The starting design is a 124-residue nanobody directed at an RGS domain-containing protein from Aphidomorpha. All structures and binding outcomes here are computed from modeled interfaces, not measured.

Target sequence: MSSCVPCGDPCSSVSKDDLDRWTNSLKHVLANQTATKMFEVYLQACKLDSAEILELWKMCDGLLRYVHHKKIENETSRIKNDYIAIVECAGEVEGLTEHQLRRLEETKTSGPKKILARVEKLRQTAYELMQHDYGLFRKKLLKDHKIAKK

Starting nanobody, numbered sequentially along the chain: QVQLVESGGGLVQAGDSLRVSCAGSGFTNNINYAGWFRQAPGKEREFVASIRMSGFTFYADSVRGRFTISRDNAESMMYLQMNSLKPEDTAVYYCAASGNPYVVLFRSDAYDYWGQGTQVTVSS

In silico complex, binder last:
Amino acid sequence: MSSCVPCGDPCSSVSKDDLDRWTNSLKHVLANQTATKMFEVYLQACKLDSAEILELWKMCDGLLRYVHHKKIENETSRIKNDYIAIVECAGEVEGLTEHQLRRLEETKTSGPKKILARVEKLRQTAYELMQHDYGLFRKKLLKDHKIAKK
Amino acid sequence: QVQLVESGGGLVQAGDSLRVSCAGSGFTNNINYAGWFRQAPGKEREFVASIRMSGFTFYADSVRGRFTISRDNAESMMYLQMNSLKPEDTAVYYCAASGNPYVVLFRSDAYDYWGQGTQVTVSS
């Protein structure tokens, strides 16, 4: 990884508590905007497949949180438009099977409950697909912390 | 604070091309995506195109194949190249940006920062 250097804030000011939390799991990284941005920069700098998978995860998570927050679970047209964009993004990432892509496409004509269930499953699949690259990021964070402690 | 300023609008003929630009002062690594919306007289503001920090782009069906969004991160610029313009493309074009990493693309209420708009008029 010849050019995998985090740049900009907050790489230079990661606290010990944040480091412990973000090296504990990918879930803790994705629950924090700063950590998610650091992970994204790392993935892009290293040209790892998870960069695109993270975008897919964000789109899925964004729709699910928005629908829940606005209480629009039954608003078919609103949900369907965002779902179409998610399916387009899913077709461009590595790691999804043809069967998974076909099911995403077939669900475009479904009601909002089935669409949202499909998005939840896709979010979980994207999360699982990023685990290997998260492992690389975790090692980088731990290595950088050891250097700083010396 | 993020400040967005559009430029490059104007009056053109149907079939012409035009490039509008968005200069972003205060763009930071807190901006996750940016895009263009447009509003014709008497109509609601509608999505045109977006670009994420990864480079992935998305287009409204009405402009797909004719418009191209791009960005220059070093200069904090975003562009919309509009080819094969039609009278229906006449509108005020707004650039917009969001720092929310989990925002859906089509909704104007999901964007935190907006420019003042630039007028594009396409005569037949």

The nanobody lies across a helical surface. In CDR2, Arg52 forms a salt bridge with target Glu55, Phe56 rests on target Cys89 and Glu92, and Phe58 on target Ala85 and Glu88. CDR3 stretches from target Gln33, beside Pro101, to target Tyr66, Arg78 and Asp82, around Arg107. Each variant is compared with the parent sequence, the best design up to that point.

## Variant 1

In CDR3, Gly99 has no lasting target contact and Pro101 leans on target Gln33. What does G99L+P101W do?

Prediction: The pair is expected to enhance affinity and enters the parent sequence. Trp101 lies against target Gln33, Trp57 and Lys58 and hydrogen-bonds to Asp61, while the Leu99 backbone bonds to Gln33. The indole probably helps by combining a broad surface with an NH donor, though both replacements may contribute.

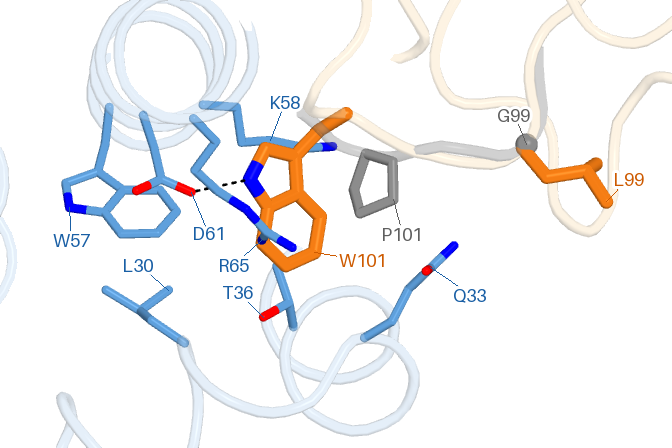
P101W and G99L near target Gln33, Trp57 and Asp61, with old side chains gray, new ones orange and target residues blue. These views use one predicted model apiece and draw its polar contacts as dashes; the text goes by what most predictions agree on, which may be fewer bonds.

## Variant 2

Arg52 contacts target Glu55 and Met59, Val104 meets target Tyr66 and Asp82, and Phe106 covers target Asn81, Asp82 and Ala85. How does R52H+V104L+F106W fare?

Prediction: It is far inferior by the score. No reliable pose emerges, so contacts cannot explain the loss. Two enlarged neighbors in CDR3 might crowd the interface.

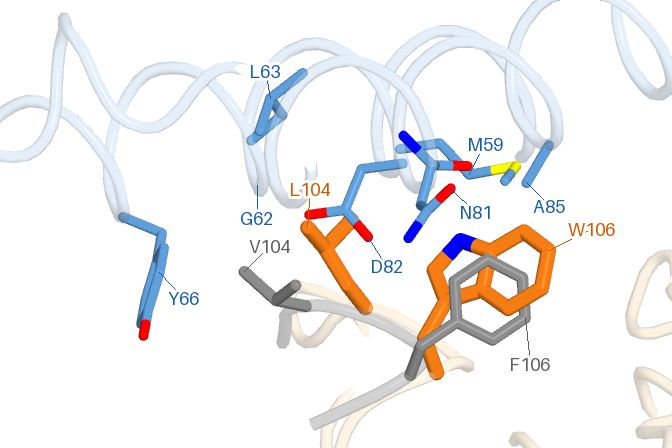
F106W and V104L with target Tyr66, Asn81, Asp82 and Ala85.

## Variant 3

Asn100 grazes target Gln33, and Trp101 spans the patch around target Trp57 and Asp61. What follows from N100I+W101I?

Prediction: The complex is predicted to be strongly destabilized, and its arrangement is uncertain. Isoleucine lacks the indole's reach and hydrogen bond, a plausible cause, although N100I may share the blame.

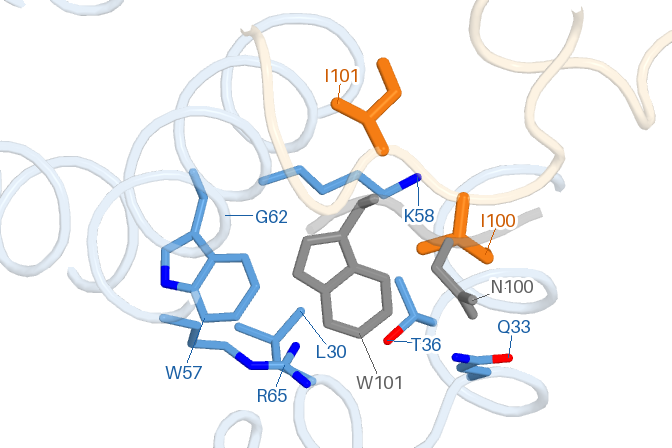
W101I and N100I with target Gln33, Trp57 and Lys58.

## Variant 4

Ile31 in CDR1 brushes target Lys37, and Val104 meets target Tyr66 and Asp82. Arg107 hydrogen-bonds to Tyr66 but lies near the like charge of target Arg78. What about I31T+V104I+R107Y?

Prediction: Predicted binding is improved, and all three replacements are carried forward. Thr31 stays peripheral, Ile104 also reaches target Leu63, and Tyr107 rests on Arg78 and hydrogen-bonds to target Asn81. Binder Asp109 gains a salt bridge with Arg78. Relief of charge repulsion may help offset the loss of binder Arg64's bridge to target Glu88.

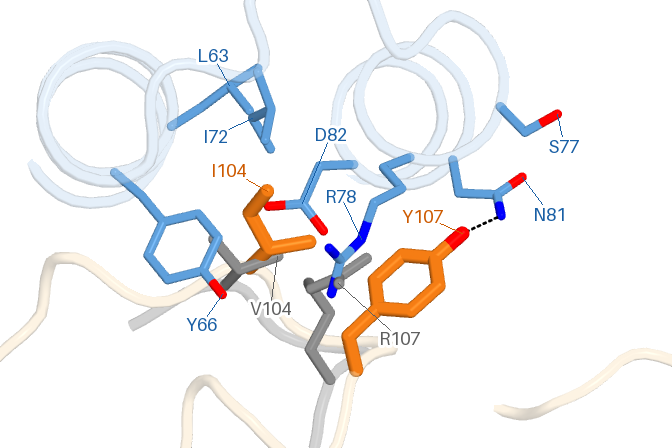
V104I and R107Y with target Leu63, Tyr66, Arg78 and Asn81.

## Variant 5

Trp101 now also touches target Thr36, while Val103 skims target Gly62, Tyr66 and Asp82. How does W101I+V103A compare?

Prediction: This pair is expected to reduce affinity. Ile101 retains only target Gln33, and Ala103 makes no lasting contact. The vacated tryptophan site is the likelier cause.

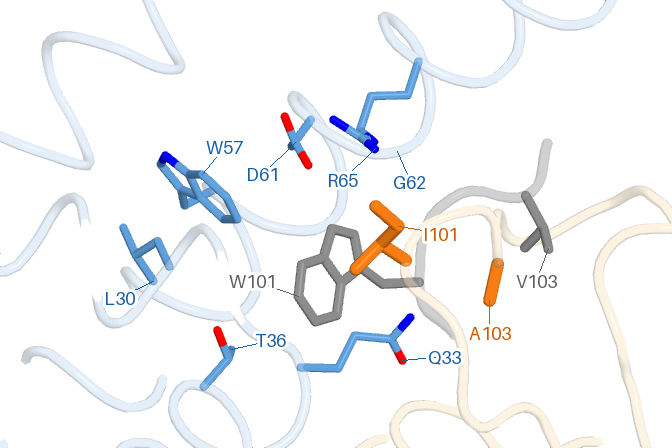
W101I and V103A with target Gln33, Trp57, Asp61 and Gly62.

## Variant 6

Thr28 in CDR1 grazes target Lys37, Phe58 lies on target Met59 and Ala85, and Asp109 bonds to target Tyr66 and Arg78. What is the effect of T28V+F58I+D109S?

Prediction: Predicted binding is essentially unchanged, and the parent sequence stays. Ile58 keeps Ala85, but Ser109 loses both polar links. Gains elsewhere may compensate: binder Phe56 reaches Met59, and the Arg64 salt bridge to target Glu88 returns.

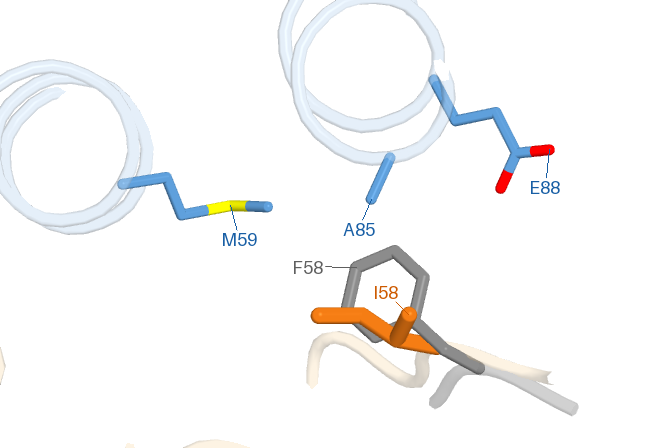
F58I with target Met59, Ala85 and Glu88.

## Variant 7

Thr31 is just within reach of target Lys37. Phe58 and Phe106 both touch target Ala85, with Phe106 extending over Asn81 and Asp82. What happens with T31I+F58N+F106N?

Prediction: The combination is predicted to be damaging. Asn106 hydrogen-bonds to Asp82, but Asn58 makes only glancing contacts and Ile31 none that last. The new bond apparently cannot repay the loss of nonpolar cover over Ala85 and of the bonds from binder Leu105 and Tyr107.

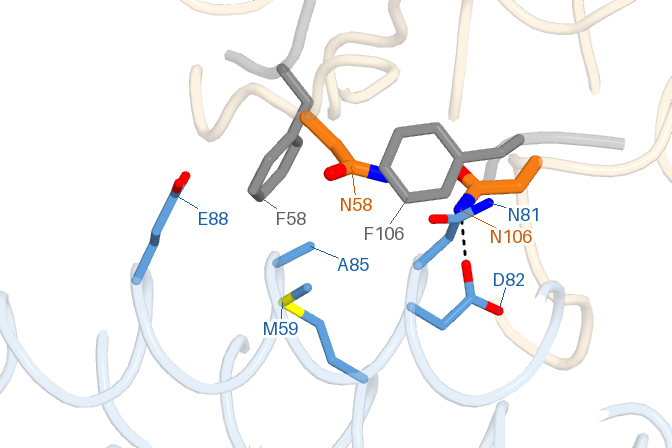
F106N and F58N with target Met59, Asp82 and Ala85.

## Variant 8

In CDR3, Tyr102 lies against target Arg65, Leu105 touches target Asp82 and bonds to it through the backbone, and Ala110 meets target Tyr66. How does Y102R+L105Q+A110L perform?

Prediction: Predicted binding is sharply reduced. Arg102 forms a salt bridge with target Asp61 but sits near the positive Arg65, and Trp101 loses its own bond to Asp61. Gln105 gives up Asp82, while Leu110 stays on Tyr66. Repulsion and displaced hydrogen bonds may together outweigh the new bridge.

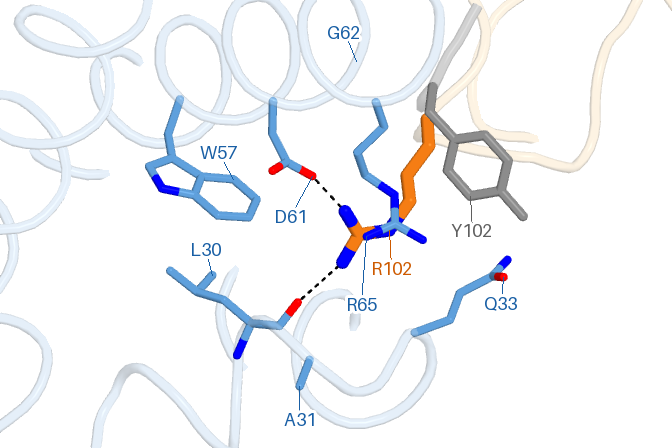
Y102R with target Leu30, Asp61 and Arg65.

## Variant 9

Val103 sits at the fringe of the interface, and Ile104 contacts target Leu63, Tyr66 and Asp82. What does V103I+I104Q bring?

Prediction: The variant is inferior by the score. Ile103 finds no stable partner. Gln104 keeps Tyr66 and hydrogen-bonds to Asp82, but Leu63 is released and the backbone bond from binder Leu105 to Asp82 disappears. The longer side chain may shift the loop.

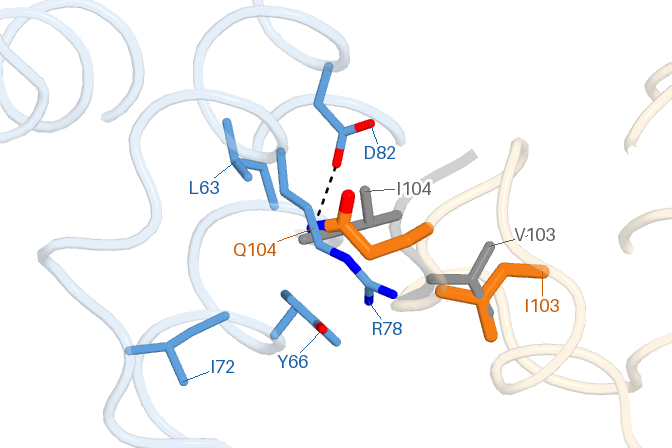
I104Q and V103I with target Leu63, Tyr66 and Asp82.

## Variant 10

Tyr33 in CDR1 lightly touches target Glu55, Lys58 and Met59, and Phe56 rests on target Cys89 and Glu92. What results from Y33W+F56T?

Prediction: These replacements are predicted to destabilize the complex. Trp33 settles against Met59, but Thr56 only brushes Glu92. Threonine is probably too small to cover the surface the ring occupied.

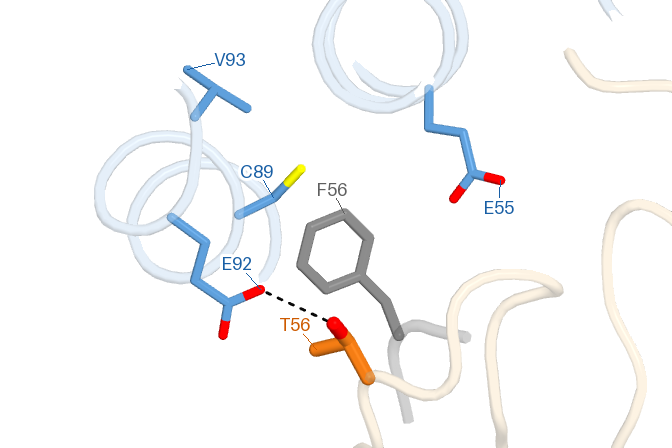
F56T with target Glu55, Cys89 and Glu92.

## Variant 11

Ser54 in CDR2 touches target Glu55, and Ile104 sits among target Leu63, Tyr66 and Asp82. How does S54V+I104S fare?

Prediction: The pair is predicted to be advantageous and joins the parent sequence. Val54 stays on Glu55, while binder Phe56 gains target Glu52 and Phe58 gains target Cys89. Ser104 keeps Tyr66 and hydrogen-bonds to Asp82. Gln104 made that bond too, so the difference may lie in serine's small size, which spares the Leu105 backbone bond, or in the closer CDR2 fit.

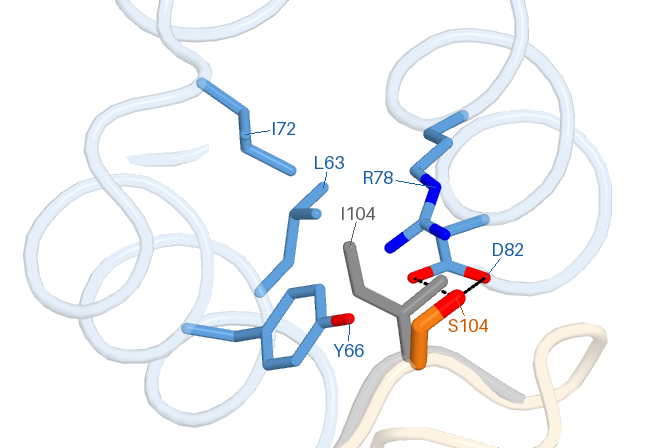
I104S with target Leu63, Tyr66 and Asp82.

## Variant 12

Arg52 pairs with target Glu55 and touches target Met59, while Trp101 fills its patch beside target Asp61. What does R52K+W101Q do?

Prediction: It is expected to reduce affinity greatly. Lys52 preserves the salt bridge but loses Met59, and Gln101 merely skims the target. Glutamine can donate hydrogen bonds, but it seems unable to substitute for the broad ring.

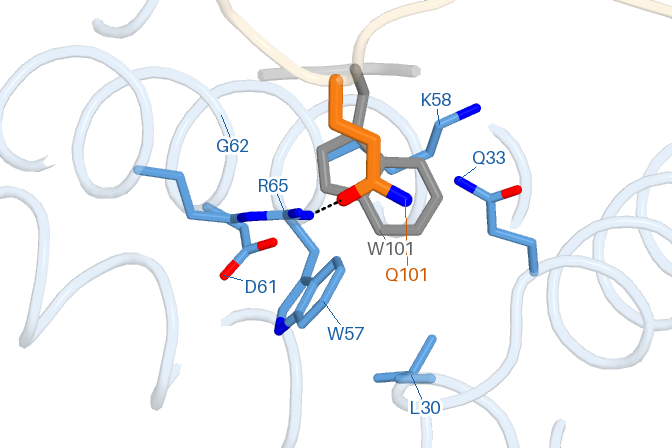
W101Q with target Gln33, Lys58 and Asp61.

## Variant 13

Leu99 grazes target Gln33, and Trp101 covers target Gln33, Thr36, Trp57, Lys58 and Asp61. What about L99Y+W101M?

Prediction: Predicted binding is reduced. Tyr99 has no lasting contact, and Met101 holds only Gln33 and Lys58. A flexible nonpolar chain appears to fill only part of the site, and it offers Asp61 no hydrogen bond.

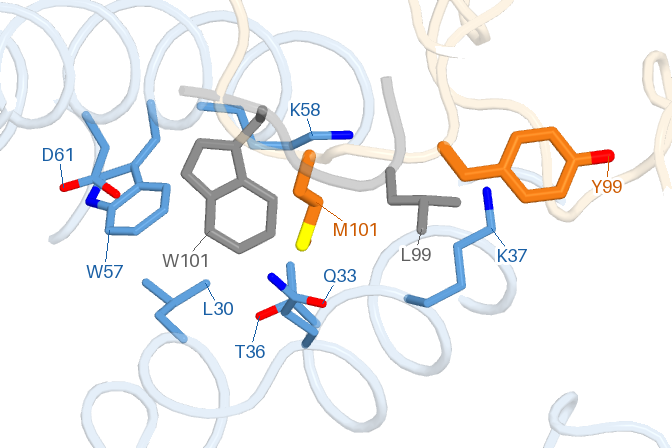
W101M and L99Y with target Gln33, Trp57, Lys58 and Asp61.

## Variant 14

Phe56 now touches target Glu52, Glu55, Cys89 and Glu92, while Leu99 remains marginal at target Gln33. How does F56A+L99I compare?

Prediction: By the score, it is inferior. Ala56 loses hold of the target, and binder Phe58 leaves Cys89. Since Ile99 behaves much like leucine, the missing ring is the likely reason.

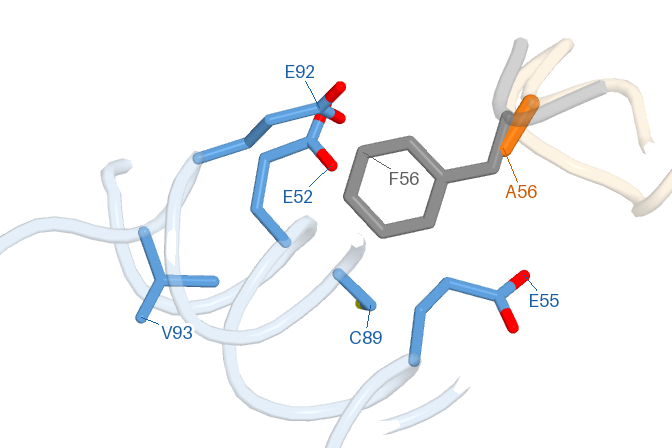
F56A with target Glu52, Glu55, Cys89 and Glu92.

## Variant 15

Arg52 has its salt bridge to target Glu55 and its contact with target Met59. Tyr102 lies on target Gly62 and Arg65. What follows from R52L+Y102M?

Prediction: The pair is predicted to stabilize the complex and is carried forward. Leu52 touches both Glu55 and Met59 without a charge, and Met102 extends along target Arg65, Tyr66 and His69. Nonpolar fit may matter more here than the salt bridge, though the two replacements cannot be credited separately.

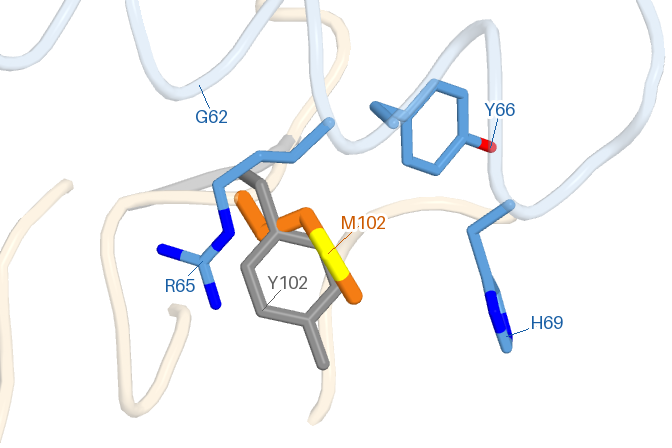
Y102M with target Arg65, Tyr66 and His69.

## Variant 16

Asn30 in CDR1 has no lasting contact, and Phe56 bridges from target Glu52 and Glu55 to Cys89 and Glu92. What is the effect of N30S+F56I?

Prediction: A reduction in affinity is expected. Ser30 brushes target Lys37. Ile56 keeps only Cys89 and Glu92, and binder Leu52, Phe58 and Met102 each shed a contact. Nonpolar character without the ring's span seems insufficient.

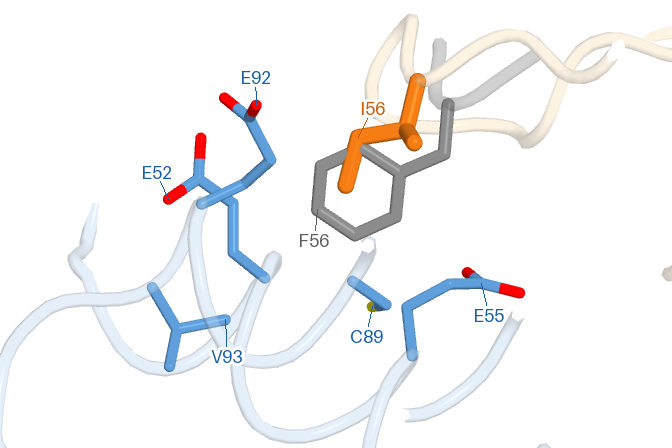
F56I with target Glu52, Glu55, Cys89 and Glu92.

## Variant 17

Phe56 sits by target Cys89 and its neighboring glutamates, and Trp101 by target Trp57, Lys58 and Asp61. How does F56I+W101I perform?

Prediction: It is predicted to be severely damaging. Ile56 retains only target Glu92, and Ile101 only Lys58. The drop exceeds that of variant 16, which shares F56I, suggesting a substantial cost for removing the tryptophan.

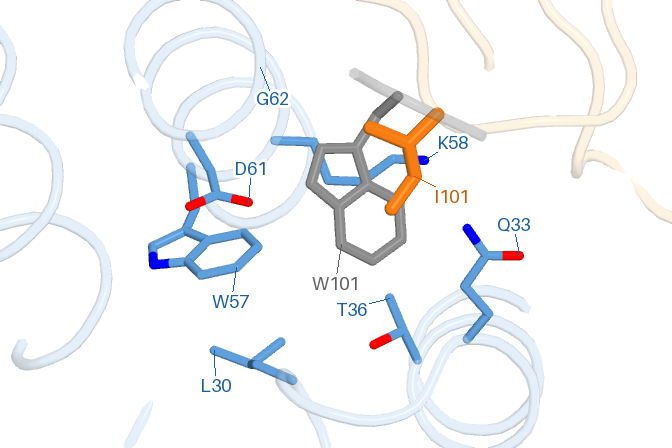
W101I with target Gln33, Trp57, Lys58 and Asp61.

## What the target wants

The best design is variant 15, which carries I31T+R52L+S54V+G99L+P101W+Y102M+V104S+R107Y relative to the start. It is far superior to the start by the score, and its predicted interface is moderately confident.

Final sequence: QVQLVESGGGLVQAGDSLRVSCAGSGFTNNTNYAGWFRQAPGKEREFVASILMVGFTFYADSVRGRFTISRDNAESMMYLQMNSLKPEDTAVYYCAASLNWMVSLFYSDAYDYWGQGTQVTVSS

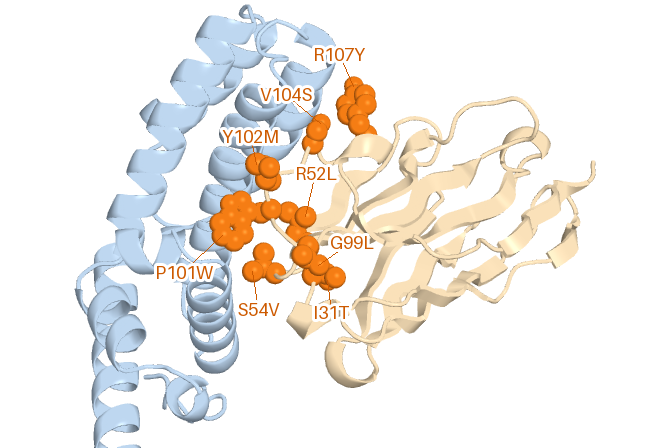
The final complex, with the target pale blue, the binder pale orange and side chains that differ from the start as orange spheres.

The predictions most consistently favor two aromatic anchors. Trp101 covers the patch around target Gln33, Trp57 and Lys58 and donates a hydrogen bond to Asp61. Phe56 spans target Glu52, Glu55, Cys89 and Glu92. Every variant that gives up either ring is predicted to bind less well.

Around these anchors, with less certainty because replacements came in groups, the predictions favor nonpolar Leu52 and Val54 against target Glu55, and uncharged Met102 along target Arg65 and Tyr66. Target Ala85 suits nonpolar cover from positions 58 and 106. Target Asp82 is well served by a small donor at 104 and the Leu105 backbone, while Tyr107 and Asp109 complement target Arg78.

The predictions argue against shrinking the anchors, placing positive charge beside target Arg65 or Arg78, and gaining a new polar bond at the expense of established packing or backbone bonds.